Antibody Fv designs against an acyl carrier protein

Target, acyl carrier protein from Alphaproteobacteria: MTDGEALYNITSIVRDQLDDEAIVLDMDTVATSVEGWDSLSHVRIMIAVEEEFGVKFRTSEIAGLKNVGDLVRLVKNRD

Starting Fv, with heavy chain (HC) and light chain (LC) each numbered sequentially: VH: QVQLQESGGDLVKPGGSLRLSCAASGFTVIYIAMNWVRQAPGKGLEWLSSIGGRLGKINYADSVKGRFTISRDNAKNSLYLQMNSLRAEDTAVYYCAREGIDPSNPGAFAYWGQGTLVTVSS VL: QSALTQPPSASGSPGQSVTISCTGTSSMGKYMGLVSWYQQHPGKAPKLMIYEATKRPSGVPDRFSGSKSGNTASLTVSGLQAEDEADYFCSSLAGRHIVVFGGGTKLTVL

The two are predicted to dock like this:
């Protein structure tokens, strides 16, 4: 799985969770820059990413995420 | 290079069944949404179905819901369309299509196969 | 009728500009920002020319441009050439994970 494939699937998850098909993400996107991505929806997004990629994140790993690129790297490192 | 190649188009009688295949290369079919689109002779494009993401979310156009089934096979890196209860209006060229991922844009099909002809006639 | 409406034909002379419209029903709303345009020559698969209403994929000449105003998306072909003679289709989402195409426009180069 490439960075592009991971980003594509994460983008699809975020669009579904925030009900906004117009969202475009890149590796540098910060969650707070995305409308509707708040502390509550962040939890839903992380759960959905865990389900999609078949992974489980530690609380410390979630807390360490600075941008979407960190999330891409986190899902790829578990495979 | 991303490539898509459809096969299995044939002449069938009304009420018959047919299974189309789409062989993919240059990417893995479970990571990117795959779609079927058809075009009746001399007519426009009609989206039929999609299967996407690792969880395999499936959607159908109302025109084919209940008669057509989309599926994929990871080991063969292939997409399928099982068509049952075929009607004359199902006569078309059938394409498989994939979205672009750099950048991602939902519903924008950057890659298409060559198409395979299905004819439904007595 | 599709949720996206295109004129059935358009024409222009070499070197001129032609604009093809794609008008959504009122329910299309926000999806008009996700319009794609495809070019299709006879016997060939469609080719993506525009996505997200205004953006060009790599390798598509800049004489193809897209725009959007209200419920209408438009494809403009400037510097018209003989090889631009083809069918052109718009498409977009019409709901979560549901795609629709316009009826198509046959562009003739005079």
């Amino acid at each position: 799985m490439t960075d592009g494939e991971a980003l594509y699937n994460i983008t699809s998850i975020v669009r579904d969770q925030l009900d906004d098909e117009a969202i475009v993400l890149d590796m540098d996107t910060v969650a707070t820059s995305v409308e509707g991505w708040d502390s509550l929806s962040h939890v839903r997004i992380m759960i959905a990413v865990e389900e999609e990629f078949g992974v489980k994140f530690r609380t410390s790993e979630i807390a360490g995420l600075k941008n979407v690129g960190d999330l891409v790297r986190l899902v790829k490192n578990r495979d | 290079q991303v490539q898509l190649q459809e096969s299995g188009g044939d002449l069938v009688k009304p009420g018959g069944s047919l299974r189309l295949s789409c062989a993919a290369s240059g990417f893995t079919v479970i990571y990117i949404a795959m779609n079927w689109v058809r075009q009746a002779p001399g007519k426009g494009l009609e989206w039929l179905s999609s299967i996407g993401g690792r969880l395999g979310k499936i959607n159908y156009a109302d025109s084919v819901k209940g008669r057509f089934t989309i599926s994929r096979d990871n080991a063969k890196n292939s997409l399928y369309l099982q068509m049952n209860s075929l009607r004359a209006e199902d006569t078309a060229v059938y394409y498989c299509a994939r979205e672009g991922i750099d950048p991602s844009n939902p519903g924008a099909f950057a890659y298409w196969g060559q198409g395979t002809l299905v004819t439904v006639s007595s | 009728q599709s949720a996206l409406t295109q004129p059935p034909s358009a024409s222009g002379s070499p070197g001129q500009s032609v604009t093809i419209s794609c008008t959504g029903t009122s329910s299309m709303g926000k999806y008009m920002g996700l319009v794609s345009w495809y070019q299709q020559h006879p016997g060939k698969a469609p080719k993506l020319m525009i996505y997200e209403a205004t953006k060009r994929p790599s390798g598509v000449p800049d004489r193809f441009s897209g725009s959007k105003s209200g419920n209408t998306a438009s494809l403009t072909v400037s510097g018209l050439q003989a090889e631009d003679e083809a069918d052109y289709f718009c498409s977009s989402l019409a709901g979560r994970h549901i795609v629709v195409f316009g009826g198509g426009t046959k562009l003739t180069v005079l």

All structures and binding effects here are computed predictions, not measurements.

1. Q: What is the predicted effect of HC R54Q, HC P106R and LC L34F on the starting design's affinity? A: Predicted affinity increases. HC Q54 keeps a backbone hydrogen bond to target E52 but gives up arginine's other contacts there. HC R106 packs on target R15 as proline did, despite their like charges, and now packs on A22 and hydrogen-bonds to the E21 and A22 backbone. LC F34 still rests on target A22, while HC P103 gains contacts with target L7, T11 and R15. No replacement can be credited alone, and all three carry forward.

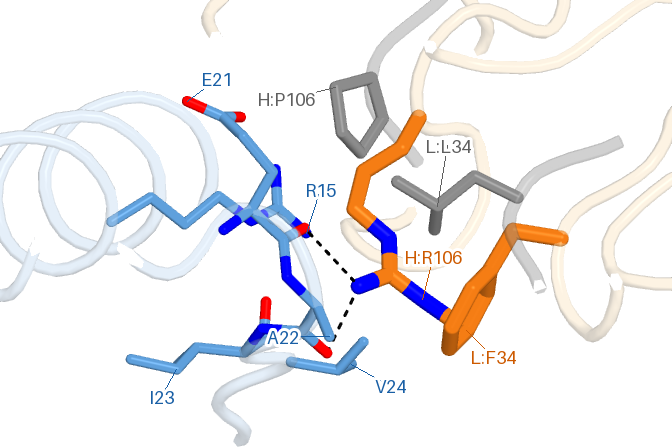
HC P106R and LC L34F beside target R15, E21 and A22, with old side chains gray, new ones orange and target residues blue. These views use one predicted model apiece and draw its polar contacts as dashes; the text counts only contacts that most of the models share.

2. Q: Could you tell me whether HC I101M is likely to hurt the interaction? A: No, the predicted interaction stays about the same. Methionine packs on target G4, E5 and Y8 just as isoleucine does, suggesting that either aliphatic side chain suits this helix face. HC P103 loses its packing on target T11. Isoleucine stays.

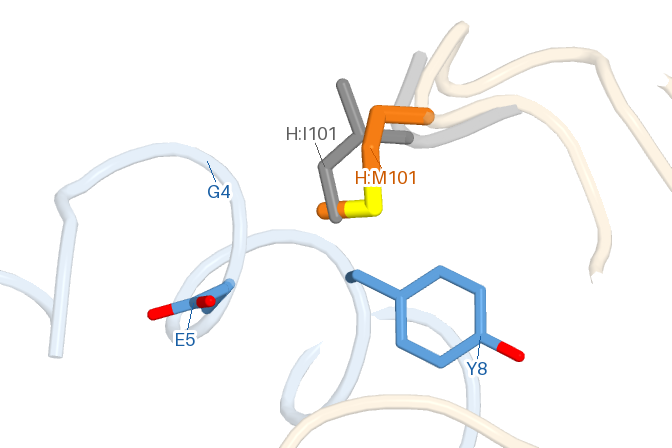
HC I101M beside target G4, E5 and Y8.

3. Q: Gain, loss or no change from HC Y31Q, L55M and I101F? A: A large predicted loss, with no reliable binding pose. Beforehand, HC Y31 packs on target M1 and E5, HC L55 on E51 and E52, and HC I101 on G4, E5 and Y8. Losing one ring or crowding in another might spoil the fit, but the effects cannot be separated. None is kept.

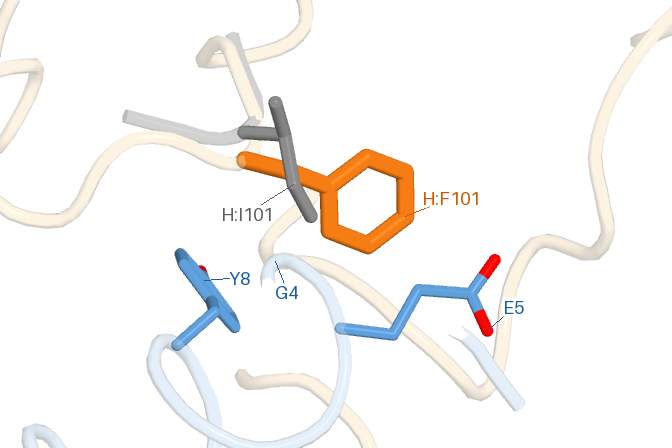
HC I101F beside target G4, E5 and Y8.

4. Q: Do HC Y31W, HC I32Y and LC H97N reduce affinity? A: Yes, predicted affinity falls sharply, and the complex cannot be modelled with confidence. Larger rings at HC 31 and 32 may crowd target M1, E5 and Y8, where the original pair packs. Asparagine also displaces LC H97, which hydrogen-bonds to target D16. The mutant is discarded.

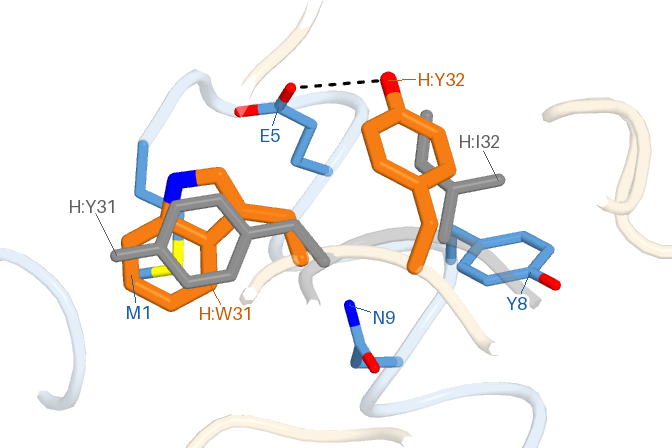
HC Y31W and I32Y near target M1, E5, Y8 and N9.

5. Q: Would a mutant with HC G53D, HC P103Y and LC G95N bind more weakly than the best design so far, or more strongly? A: Far more weakly, by prediction, and its placement is uncertain. HC G53 only grazes target N9 and E52, and LC G95 grazes E21. HC P103 packs on target L7 and T11, with a backbone hydrogen bond to R15. Glycine and proline often set loop shape, so replacing them may distort the loops. All three are dropped.

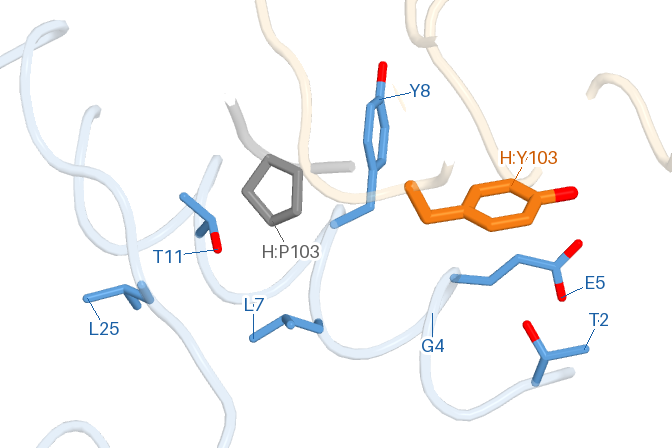
HC P103Y, laid onto the earlier design's pose, near target L7, Y8, T11 and L25.

6. Q: Evaluate the effect of HC K57R, HC G100D and LC L93I on affinity. A: Predicted affinity increases. HC R57 preserves lysine's salt bridge with target D16, and HC D100, like glycine, only brushes Y8. LC I93 now packs on target E21, which leucine hardly reaches in the preceding design. That closer fit may help, though it is not tested alone. This becomes the best design so far.

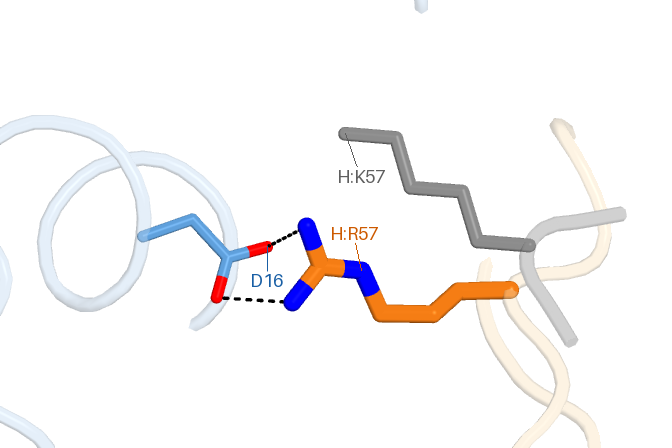
HC K57R beside target D16.

7. Q: Are HC I32L, HC R106W and LC R96Y likely to hurt the interaction? A: Yes, they are predicted to hurt it badly. HC L32 packs on target E5 as well as Y8, and both new rings find packing. However, HC 106 loses its salt bridge with target E21, and LC 96 loses those with D16 and D19. Hydrogen bonds from HC A33 to target Y8 and from LC H97 to D16 also vanish. Neutral rings seem poor substitutes for arginines facing this acidic patch. None carries forward.

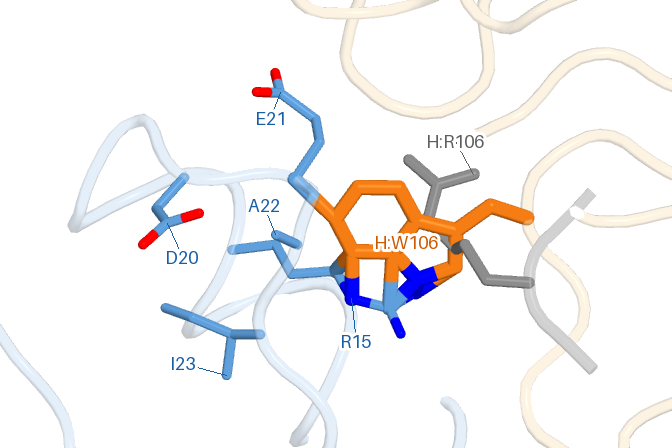
HC R106W near target R15, E21 and A22.

8. Q: Gain, loss or no change from HC D100F? A: A large predicted loss. Aspartate only skims target Y8, and phenylalanine makes no lasting target contact. Yet neighboring HC I101 stops packing on target Y8, suggesting that the bulky ring disturbs CDR-H3 where glycine and aspartate fit. Aspartate stays.

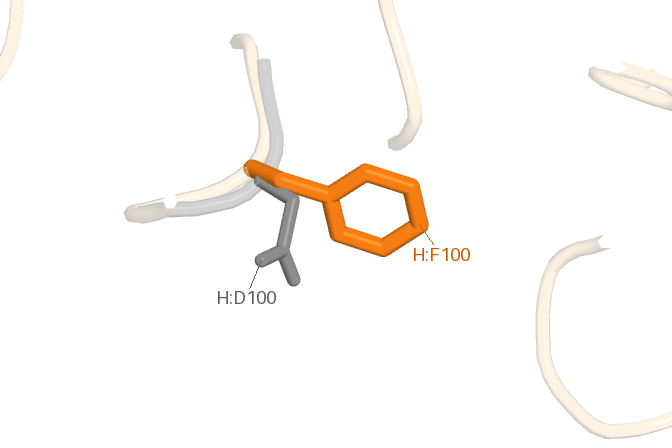
HC D100F, with no target residue close enough to draw.

9. Q: Do HC Q54V, HC L55H and LC H97K reduce affinity? A: No, predicted affinity holds about steady. HC V54 moves its backbone hydrogen bond from target E52 to N9, where it also packs. HC H55 still packs on target E52 and adds a hydrogen bond to S12. LC K97 trades a hydrogen bond to target D16 for salt bridges with D16 and E21. The added contacts bring no evident net benefit, and the mutant is set aside.

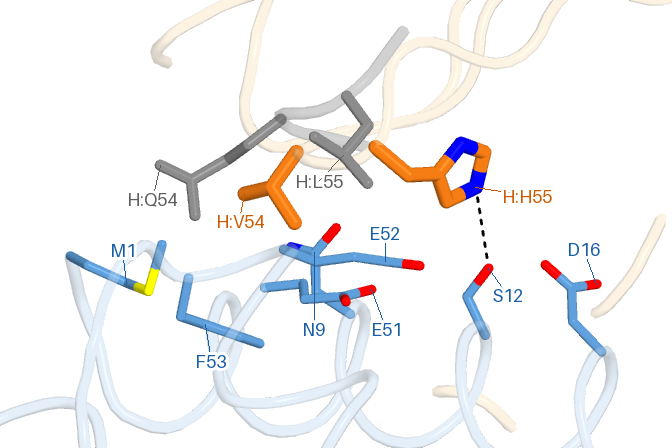
HC Q54V and L55H near target N9, S12 and E52.

10. Q: Would HC G53R, HC D100F and LC R96Y make binding weaker or stronger? A: Much weaker, according to the prediction, which yields no dependable pose. HC D100F is already damaging alone, and LC R96Y again removes the charge paired with target D16 and D19. What arginine does at HC 53, close to target N9 and E52, cannot be told. Nothing is retained.

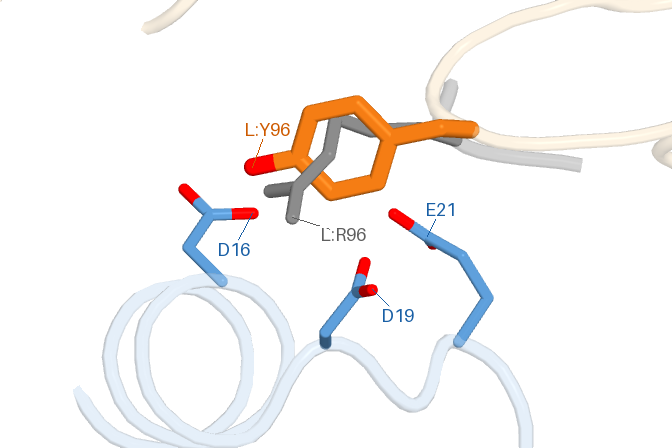
LC R96Y near target D16, D19 and E21.

11. Q: How do HC I32E, R57K and I101R affect affinity? A: Predicted affinity decreases greatly, and no convincing complex emerges. Both isoleucines had packed on target Y8, and burying charges against that ring is plausibly costly. Lysine at HC 57 is a less likely cause, since it pairs with target D16 in earlier designs. The best design so far stands.

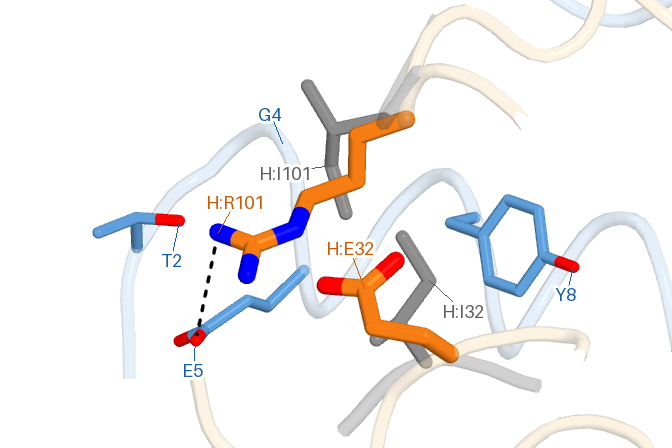
HC I101R and I32E near target G4, E5 and Y8.

12. Q: Could you say whether HC Q54R, LC G33N and LC H97R are likely to hurt the interaction? A: No, it is predicted to stay much the same. HC R54 adds packing on target E52, and LC 33 remains out of steady contact. LC R97 turns the hydrogen bond with target D16 into a salt bridge and hydrogen-bonds to S12. HC I32, meanwhile, stops packing on target Y8, which may offset these additions. They are not adopted.

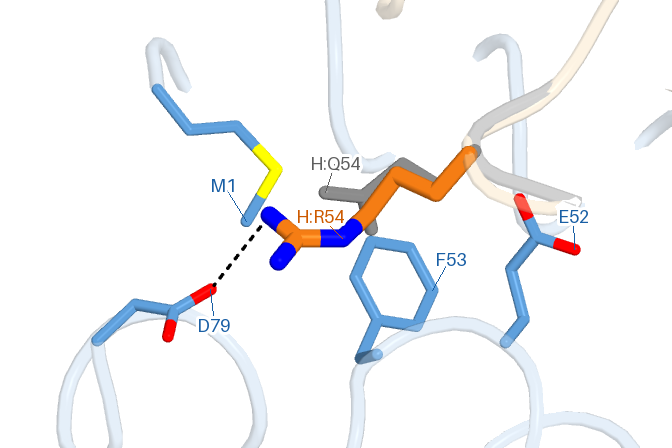
HC Q54R near target E52 and F53.

13. Q: Gain, loss or no change from HC G52F? A: A predicted gain. Neither glycine nor phenylalanine touches the target consistently. Elsewhere, HC L55 gains packing on target E51, LC F34 packs on E21, and LC R96 hydrogen-bonds to S12. The salt bridge from HC R106 to target E21 and the hydrogen bond from LC H97 to D16 disappear. The ring may act indirectly by reshaping CDR-H2, though the contacts do not settle this. It carries forward.

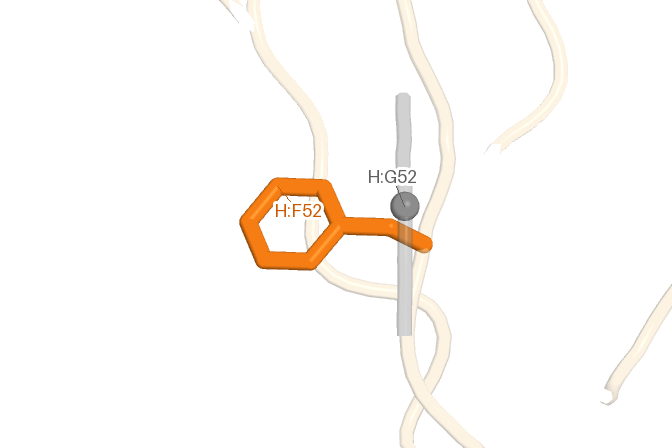
HC G52F, with no target residue near enough to show.

14. Q: Do HC Q54R, LC P57Y and LC I98T reduce affinity? A: Yes, predicted affinity decreases. HC R54 adds packing on target E52 and hydrogen bonds to the E51 and E52 backbone, while neither LC position makes steady contact before or after. HC R106 swaps its hydrogen bond to the target E21 backbone for a salt bridge, and LC R96 loses its bond to S12. These shifts do not clearly explain the decline. The mutant is dropped.

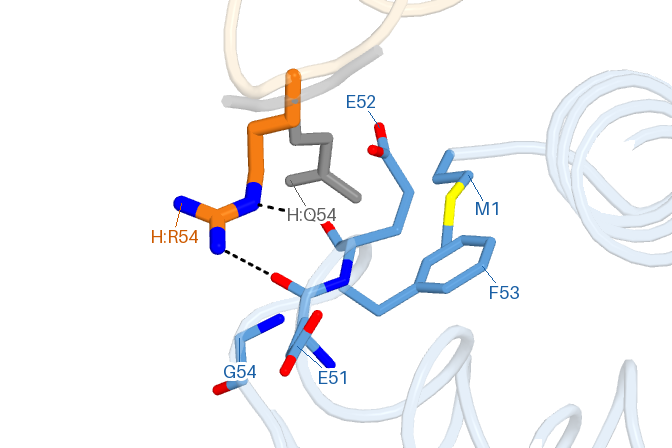
HC Q54R near target E51, E52 and F53.

15. Q: Would HC P103Q, HC R106K and LC F34K give weaker or stronger binding than the best design so far? A: Weaker, the prediction says. HC Q103 adds hydrogen bonds to target T11 and the L25 backbone. But HC K106 scarcely reaches target R15 and E21, losing arginine's packing and hydrogen bond. LC K34 gives up packing on target E21 and A22 and puts a positive charge near R15. These costs probably outweigh the new bonds, and none of the three is kept.

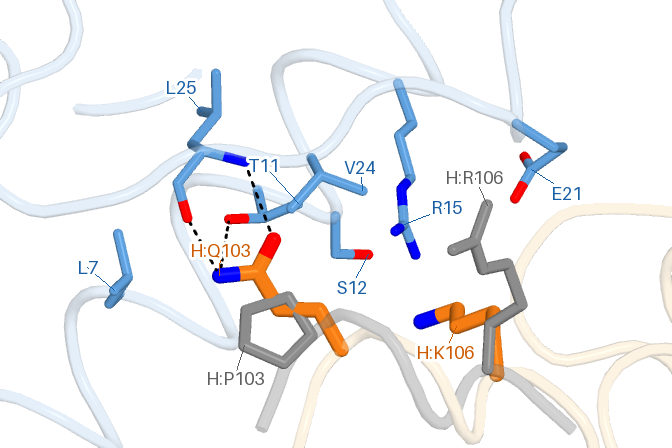
HC P103Q and R106K near target T11, R15, E21 and L25.

The best design overall is mutant 13, predicted to bind far better than the start. It carries HC G52F, R54Q, K57R, G100D and P106R, with LC L34F and L93I.

Final sequence: VH: QVQLQESGGDLVKPGGSLRLSCAASGFTVIYIAMNWVRQAPGKGLEWLSSIFGQLGRINYADSVKGRFTISRDNAKNSLYLQMNSLRAEDTAVYYCAREDIDPSNRGAFAYWGQGTLVTVSS VL: QSALTQPPSASGSPGQSVTISCTGTSSMGKYMGFVSWYQQHPGKAPKLMIYEATKRPSGVPDRFSGSKSGNTASLTVSGLQAEDEADYFCSSIAGRHIVVFGGGTKLTVL

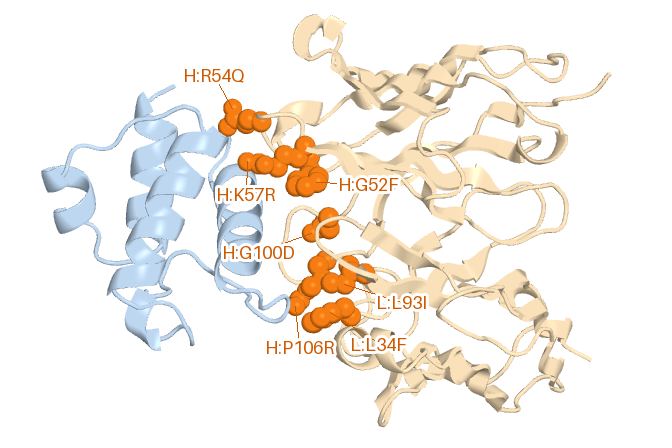
The final complex, with the target pale blue, the binder pale orange and side chains that differ from the start as orange spheres.

The predictions favor a snug fit around target Y8 and its helix: isoleucine at HC 32, isoleucine or methionine at HC 101, tyrosine at HC 31 against M1 and E5, and proline at HC 103 against T11. Hydrogen bonds from HC E99 and the HC A33 backbone also hold target Y8.

Target acids appear to want positive partners, with LC R96 pairing with D16 and HC R57 ending up at E52. Along target R15, E21 and A22, the favored set is long, hydrogen-bonding HC R106 with nonpolar LC F34 and LC I93. Phenylalanine at HC 52 is favored without direct contact, while HC 54 and LC 97 seem to accept several side chains.

The clearest thing to avoid is phenylalanine at HC 100. Evidence from combined replacements also argues against charges or larger rings at HC 32 and 101, losing the arginines at LC 96 and HC 106, and lysine at LC 34 beside target R15.